Researcher: The target is the putative ATP-dependent zinc protease domain-containing protein from Flavobacteriia.

Target sequence: MAKRVLGRIETVDLPSIPWMAVECRIDTGAFRSSMHCEDIHVESDGGVSVLVVTFQGEDSHTEHRFTDFRETQVKSSNGLSENRFLVTLPVHIFGTDFSTEFTLTNRTEMKYPVLLGRTFLRHGFIVDVRRTNQSLKAPR

Starting binder: GEEEEEEEEEERRRRKMLKALYYIKKIEFKYDKEKKKFIVIYYIKKAKQPSEQTMDAEQFKIFMKAFILAAKEFAEEQQ

Folding the sequences together gives this model.
Amino acid sequence: MAKRVLGRIETVDLPSIPWMAVECRIDTGAFRSSMHCEDIHVESDGGVSVLVVTFQGEDSHTEHRFTDFRETQVKSSNGLSENRFLVTLPVHIFGTDFSTEFTLTNRTEMKYPVLLGRTFLRHGFIVDVRRTNQSLKAPR
Amino acid sequence: GEEEEEEEEEERRRRKMLKALYYIKKIEFKYDKEKKKFIVIYYIKKAKQPSEQTMDAEQFKIFMKAFILAAKEFAEEQQ
Repeated sequence: MAKRVLGRIETVDLPSIPWMAVECRIDTGAFRSSMHCEDIHVESDGGVSVLVVTFQGEDSHTEHRFTDFRETQVKSSNGLSENRFLVTLPVHIFGTDFSTEFTLTNRTEMKYPVLLGRTFLRHGFIVDVRRTNQSLKAPR
Repeated sequence: GEEEEEEEEEERRRRKMLKALYYIKKIEFKYDKEKKKFIVIYYIKKAKQPSEQTMDAEQFKIFMKAFILAAKEFAEEQQ
């Protein structure tokens, strides 16, 4: 299959949230994809851990709840380890869903709340930094 | 002006909702009277679990405006 071209900025759908027509940065410098959120914490619901996430940049104040999540240690450029929460979500682009893990982060505001990293890009994409919005040319 | 910007935001919300409708298998609406919160539960194709969105009354009014307009267009597209 011929590889598909991504620009440095693309628009995707995150249908399981749902979060549609989301601008994202294509970040070849990042190993894993990430999503920025306003709040993230764990609750216990009948003995089951639930990850409660508020996504930043929504038109409405919303909480989203995940029972299928994991924690991992992520090393910074300084070699220090941090615990991070991860969820696996489908990303819809070019008429197809691609499943990928997202590190959820509660950090300062970013221009693009979604960054797509190398583990996503390995689904057969080539990045052309001269381009943008190749995703807006694709069928639904 | 400001009214044009609001109309553009409303149109953007409608388009996003229309897009989401093509993924939704089932949608549920609930009201938590004690907390005065509206709850929308989405059952999405290819999702392992439903997604729950909680809103106050002002947010729900904005949501419903976009939902109604999108749902009308969605229904027309199924003819």

Modeller: All structures and outcomes here are computed predictions, plausible but not verified by measurement.

Researcher: If a mutant with R12->N and R13->A in the binder's first helix were built, would it beat the starting design?

Modeller: Probably not; it is predicted to fall short. R12 loses its salt bridge to target D59, which R13 only grazes, and neither replacement holds a contact. Positive charge seems useful beside this acidic loop.

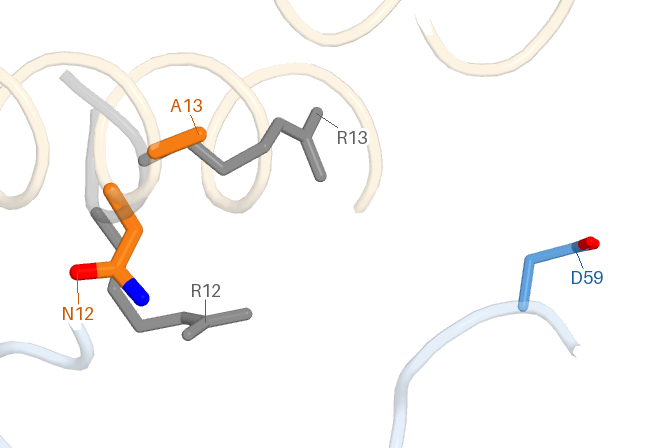
R12->N and R13->A near target D59, with old side chains gray, new ones orange and target residues blue. Here and below, any dashes link polar atoms that lie close in one sampled model; the text goes by what most predictions agree on, which may be fewer bonds.

Researcher: Does binding rise after K16->F in the first helix and Q59->L in the second?

Modeller: No, predicted binding falls sharply. K16 lies against target M20 and A21, while Q59 only brushes target S60 and H61. The mutant cannot be placed reliably, so its contacts are unknown.

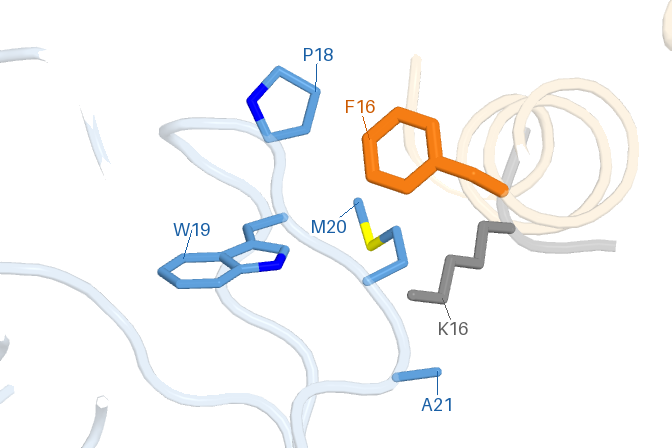
K16->F near target P18, W19, M20 and A21.

Researcher: Suppose the working design, still the starting sequence, acquires K19->Y in the first helix. Which way does binding move?

Modeller: Steeply downward, the prediction says. K19 rests on target D13 and M20 and forms a salt bridge with the aspartate. Tyrosine trades that charge for a bulky ring, and no dependable binding position emerges.

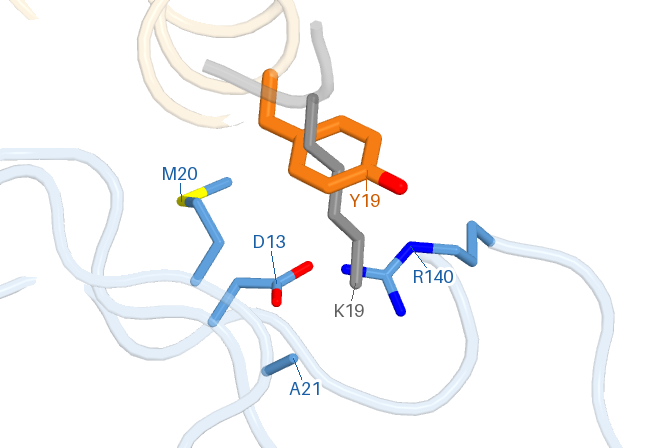
K19->Y near target D13, M20 and R140.

Researcher: Would Y23->V in the first helix, with E52->Q in the third strand, bind better or worse?

Modeller: Far worse, as modelled, with no clear docking. Y23 nestles against target P15, M20 and H92, hydrogen bonding to the histidine, whereas E52 hardly reaches the target. Losing the ring and hydroxyl is the likelier cause, though the swaps aren't separated.

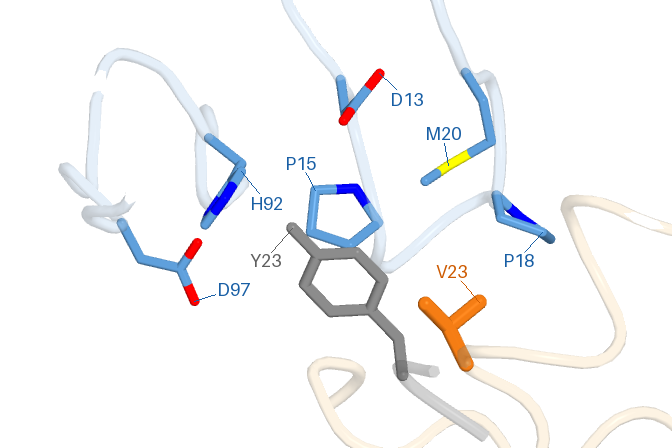
Y23->V near target P15, M20 and H92.

Researcher: Would a mutant carrying K16->E and A20->M, both in the first helix, beat the working design?

Modeller: Probably not; it is expected to bind less well, and its placement is uncertain. One swap reverses the charge beside target M20 and A21. The other enlarges a side chain touching target P18 and M20. Either could be responsible.

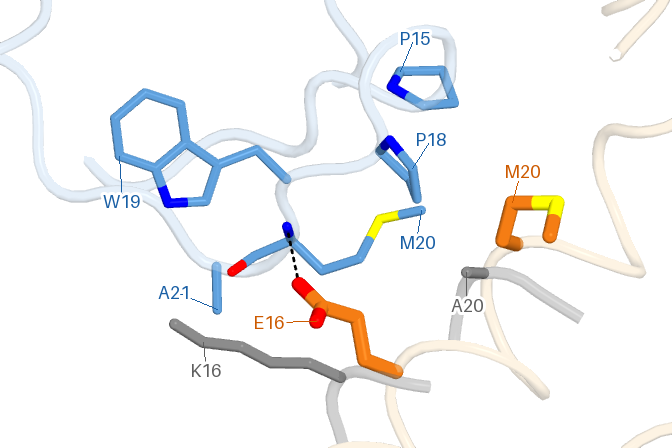
K16->E and A20->M near target P18, M20 and A21.

Researcher: Does binding rise with Y23->R plus Q53->A in the third strand?

Modeller: No, computed binding drops a long way, leaving no trustworthy arrangement. A flexible, charged chain replaces the ring against target P15, M20 and H92, and alanine shortens the side chain resting on target T62. Both could cost packing.

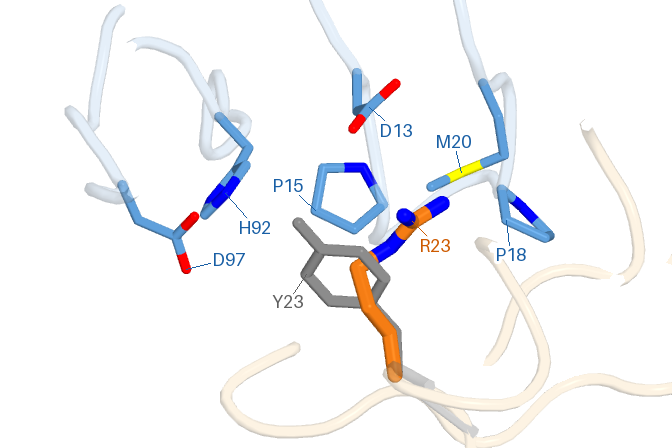
Y23->R, overlaid on the earlier design's pose, near target P15, M20 and H92.

Researcher: If the first helix acquires Y22->Q and Y23->N, where does binding go?

Modeller: Far downward, by prediction, with no settled fit. Y22 has no lasting target contact, so suspicion falls on position 23, where asparagine probably cannot span target P15, M20 and H92.

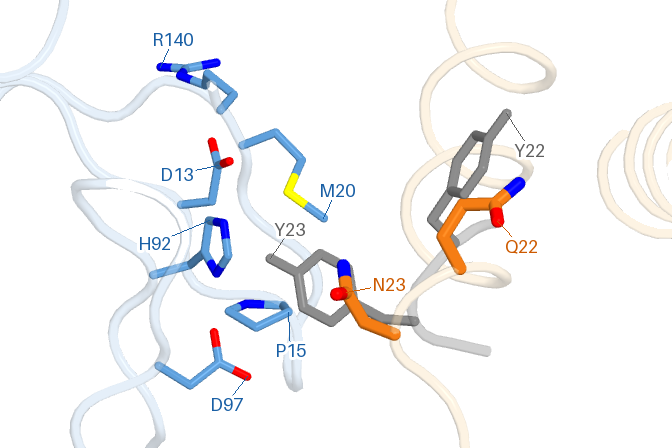
Y22->Q and Y23->N near target P15, M20, H92 and R140.

Researcher: Would Q53->Y bind better or worse?

Modeller: Neither; it is predicted to be about the same. The side chain moves from target T62 to H61 and the binder shifts. Binder K46 and S51 gain packing, perhaps offsetting the lost bonds from R12 to target D59 and Y23 to target H92. The swap isn't kept.

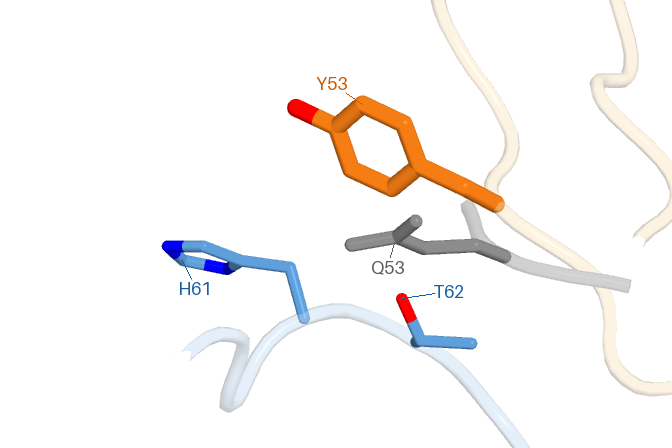
Q53->Y near target H61 and T62, with the old binder overlaid on the new pose.

Researcher: Assuming K16->F were built alone, would it beat the working design?

Modeller: Probably not; it falls far short in the prediction and finds no reliable placement. This swap is therefore damaging by itself. The spot beside target M20 and A21 may need lysine's slim, flexible chain and charged tip.

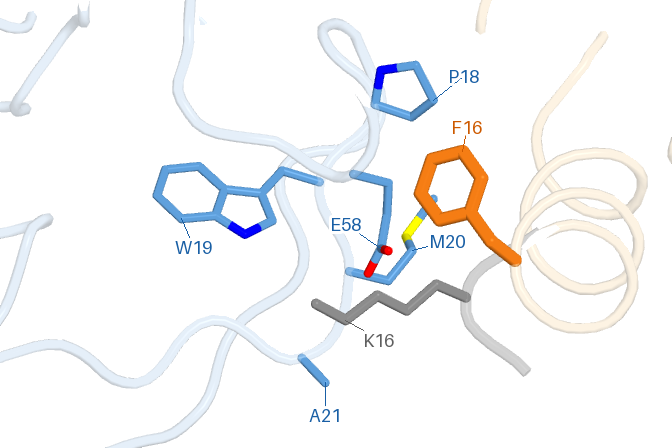
K16->F near target M20, A21 and E58.

Researcher: Does binding rise after Q49->N, in the loop before the third strand?

Modeller: Yes, predicted binding rises, and N49 joins the working design. Q49 leans on target F66 and hydrogen bonds to T67, while the shorter asparagine holds no steady contact. Binder R12 also loses its bridge to target D59. These contacts don't explain the gain.

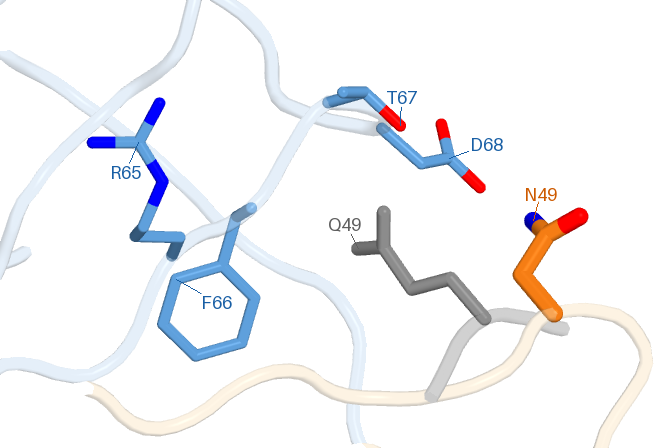
Q49->N near target R65, F66, T67 and D68.

Researcher: Suppose this new working design acquires K16->I and Q53->H. Which way does binding move?

Modeller: Sharply downward, as computed. I16 touches target P18 and M20 instead of M20 and A21. H53 trades a hydrogen bond with target T62 for bonds to S16, I17 and H64. The binder shifts, losing Y23's bond to target H92 and Y42's packing against target P18, which may outweigh the gains.

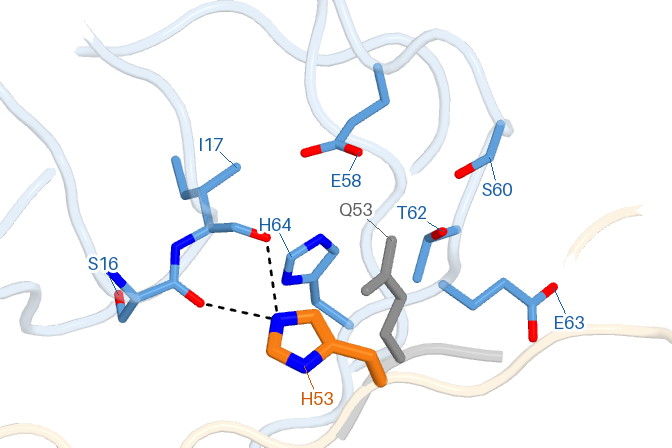
Q53->H near target S16, I17, T62 and H64.

Researcher: Would K16->R, with I44->E in the second strand, bind better or worse?

Modeller: Much worse, in the prediction, with no convincing docking. Arginine keeps the charge beside target M20 and A21 but has a broader tip. Glutamate puts a charge where nonpolar I44 meets target S16. Neither swap can be singled out.

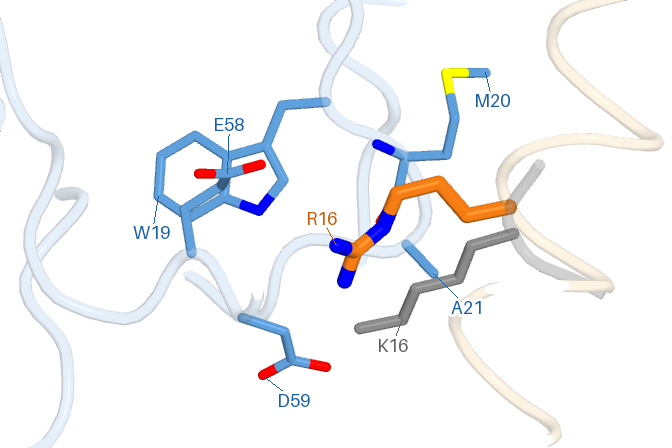
K16->R, overlaid on the earlier design's pose, near target M20, A21 and E58.

Researcher: If I44->W were built, would it beat the working design?

Modeller: Probably not; expected binding is far weaker, and the complex is poorly defined. Isoleucine fits against target S16, and tryptophan's double ring is probably too large beside that loop.

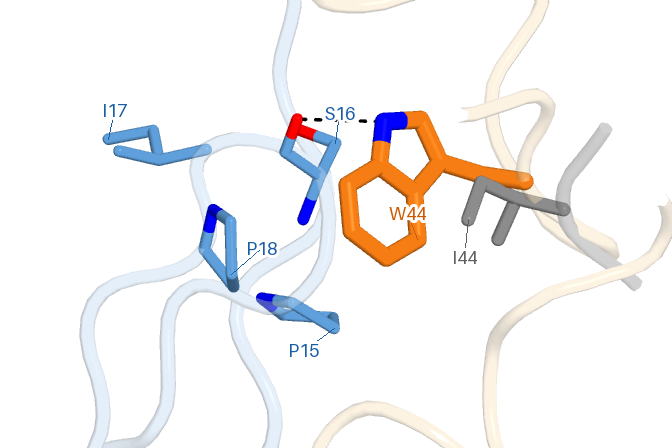
I44->W near target P15, S16, I17 and P18.

Researcher: Does binding rise after A20->L and E52->K?

Modeller: Yes, it is predicted to rise, and both are kept. Leucine meets target P18 and M20 as alanine does, but offers more nonpolar surface. K52 makes a backbone-to-backbone hydrogen bond with target E63, which E52 only skims, perhaps because like charges no longer repel. Binder Y22 and E77 also engage target R140, and Y23 bonds to target D97. The credit belongs to the pair.

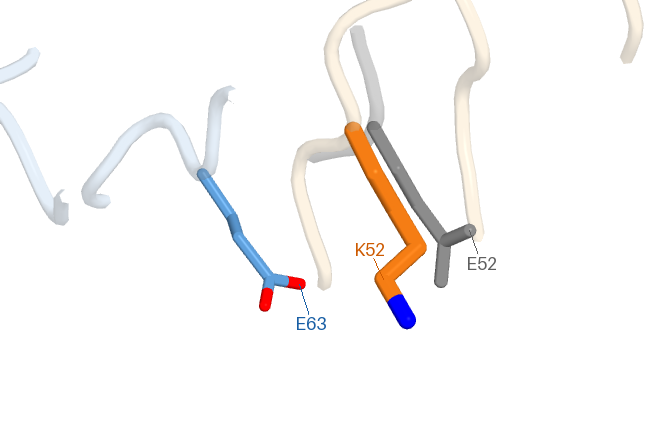
E52->K near target E63, with the old binder overlaid on the new pose.

Researcher: With Y42->I in the second strand and K52->R, where would binding go?

Modeller: Downward, the prediction suggests. I42 still touches target P18, and R52 keeps the backbone bond to target E63. The cost may be indirect: R12 loses a salt bridge to target E58, Y23 its packing against target M20, and N49 a hydrogen bond it now has with target T67.

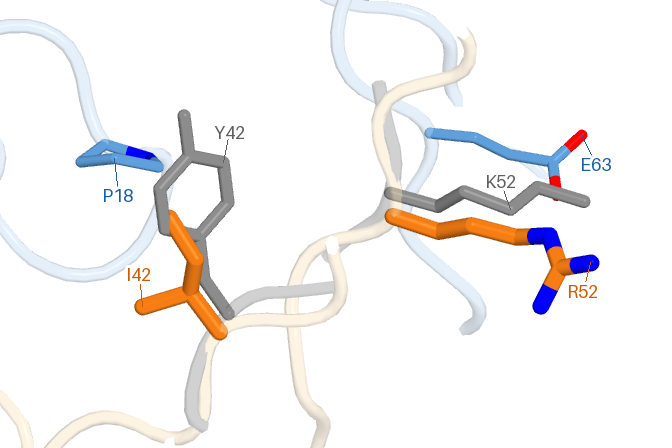
Y42->I and K52->R near target P18 and E63.

Researcher: Would E9->D and K19->N, both in the first helix, bind better or worse?

Modeller: Better, as modelled, and both carry forward. Position 9 has no stable contact either way. N19 gives up lysine's bridge to target D13 and settles against target R140, with a backbone hydrogen bond. Binder Y23 also bonds to that arginine, though E77 loses it, and R13 bridges to target E58. N19 looks the likelier contributor, but isn't tested alone.

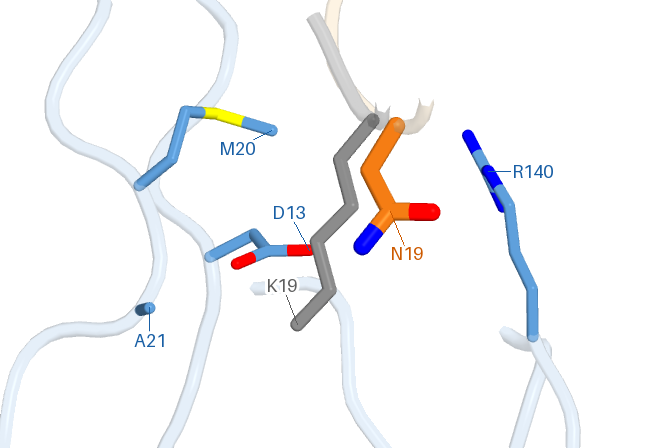
K19->N near target D13, M20 and R140.

Researcher: Assuming N19->R with Q53->V were built, would it beat the working design?

Modeller: Probably not; predicted binding is far weaker. R19 restores the bridge to target D13 but brings positive charge close to target R140, a plausible penalty. V53 touches target T62 without glutamine's hydrogen bond, and binder R13 lets go of target E58.

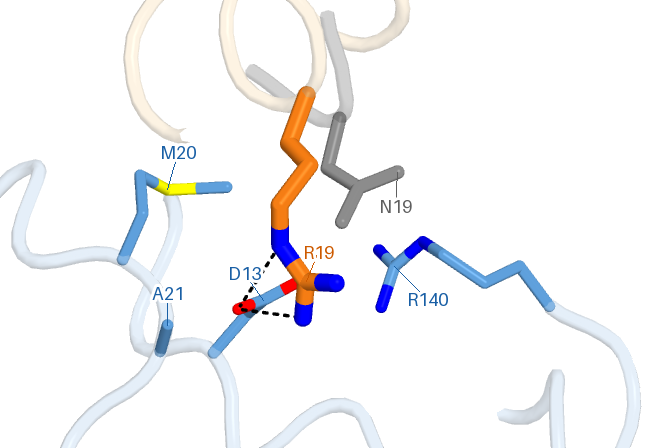
N19->R near target D13, M20 and R140.

Researcher: Does binding rise after E2->L and E3->T, at the start of the first helix?

Modeller: No, it stays flat in the prediction. Neither position engages the target before or after, and the working design is unchanged.

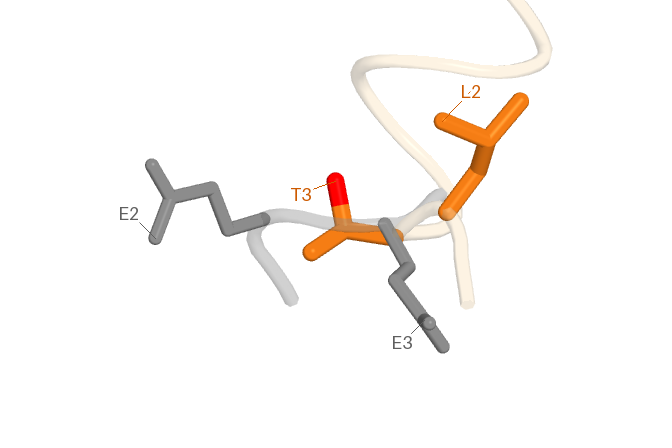
E2->L and E3->T, with the old binder overlaid on the new pose and no target residue close enough to draw.

Researcher: If the working design acquires R15->K in the first helix and Q53->V, which way does binding move?

Modeller: Probably nowhere; computed binding is level, so neither is kept. Position 15 makes no lasting contact, and V53 again touches target T62 without the hydrogen bond. Valine seems tolerated, which points to N19->R as the cause of the earlier drop.

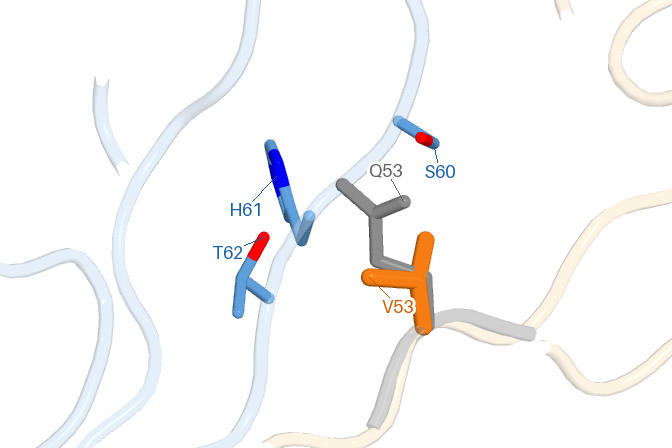
Q53->V near target S60, H61 and T62.

Researcher: Which design comes out best overall?

Modeller: The one carrying E9->D, K19->N, A20->L, Q49->N and E52->K, which is predicted to bind far better than the start, with a confidently modelled interface.

Final binder: GEEEEEEEDEERRRRKMLNLLYYIKKIEFKYDKEKKKFIVIYYIKKAKNPSKQTMDAEQFKIFMKAFILAAKEFAEEQQ

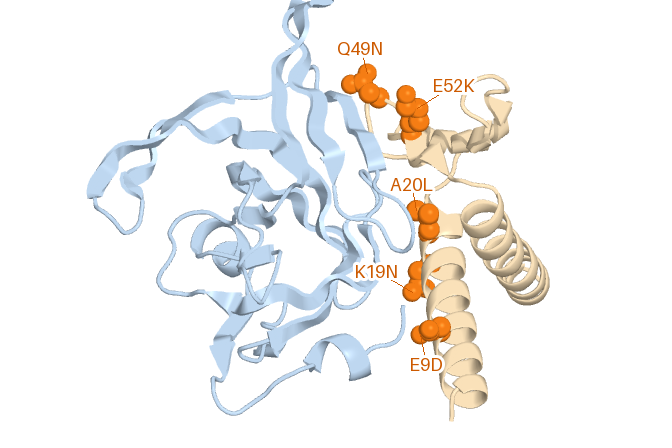
The whole final complex, with the target pale blue, the binder pale orange and side chains that differ from the start as orange spheres.

Researcher: What does this target want from a binder?

Modeller: The predictions favor closely fitted cover over target P15, S16, P18 and M20, supplied by binder K16, L20, Y23, Y42 and I44. Every mutant replacing K16 or Y23 fares worse, although only K16->F is isolated. Lysine at 16 combines packing with a salt bridge to target E58, and tyrosine at 23 combines a ring with hydrogen bonds to target H92, D97 and R140.

Around that patch, they favor positive side chains facing acidic ones: R12 and R13 by target E58 and D59, K46 by target D97, and K48 by target D68. Short, neutral asparagine suits position 19, beside target R140, and position 49, beside target T67. Lysine at 52 suits backbone pairing with target E63, while position 53 is more forgiving.

They argue against large rings at 16, 19 or 44, arginine at 19, giving up tyrosine at 23, and stripping the positive charge from 12 and 13 together.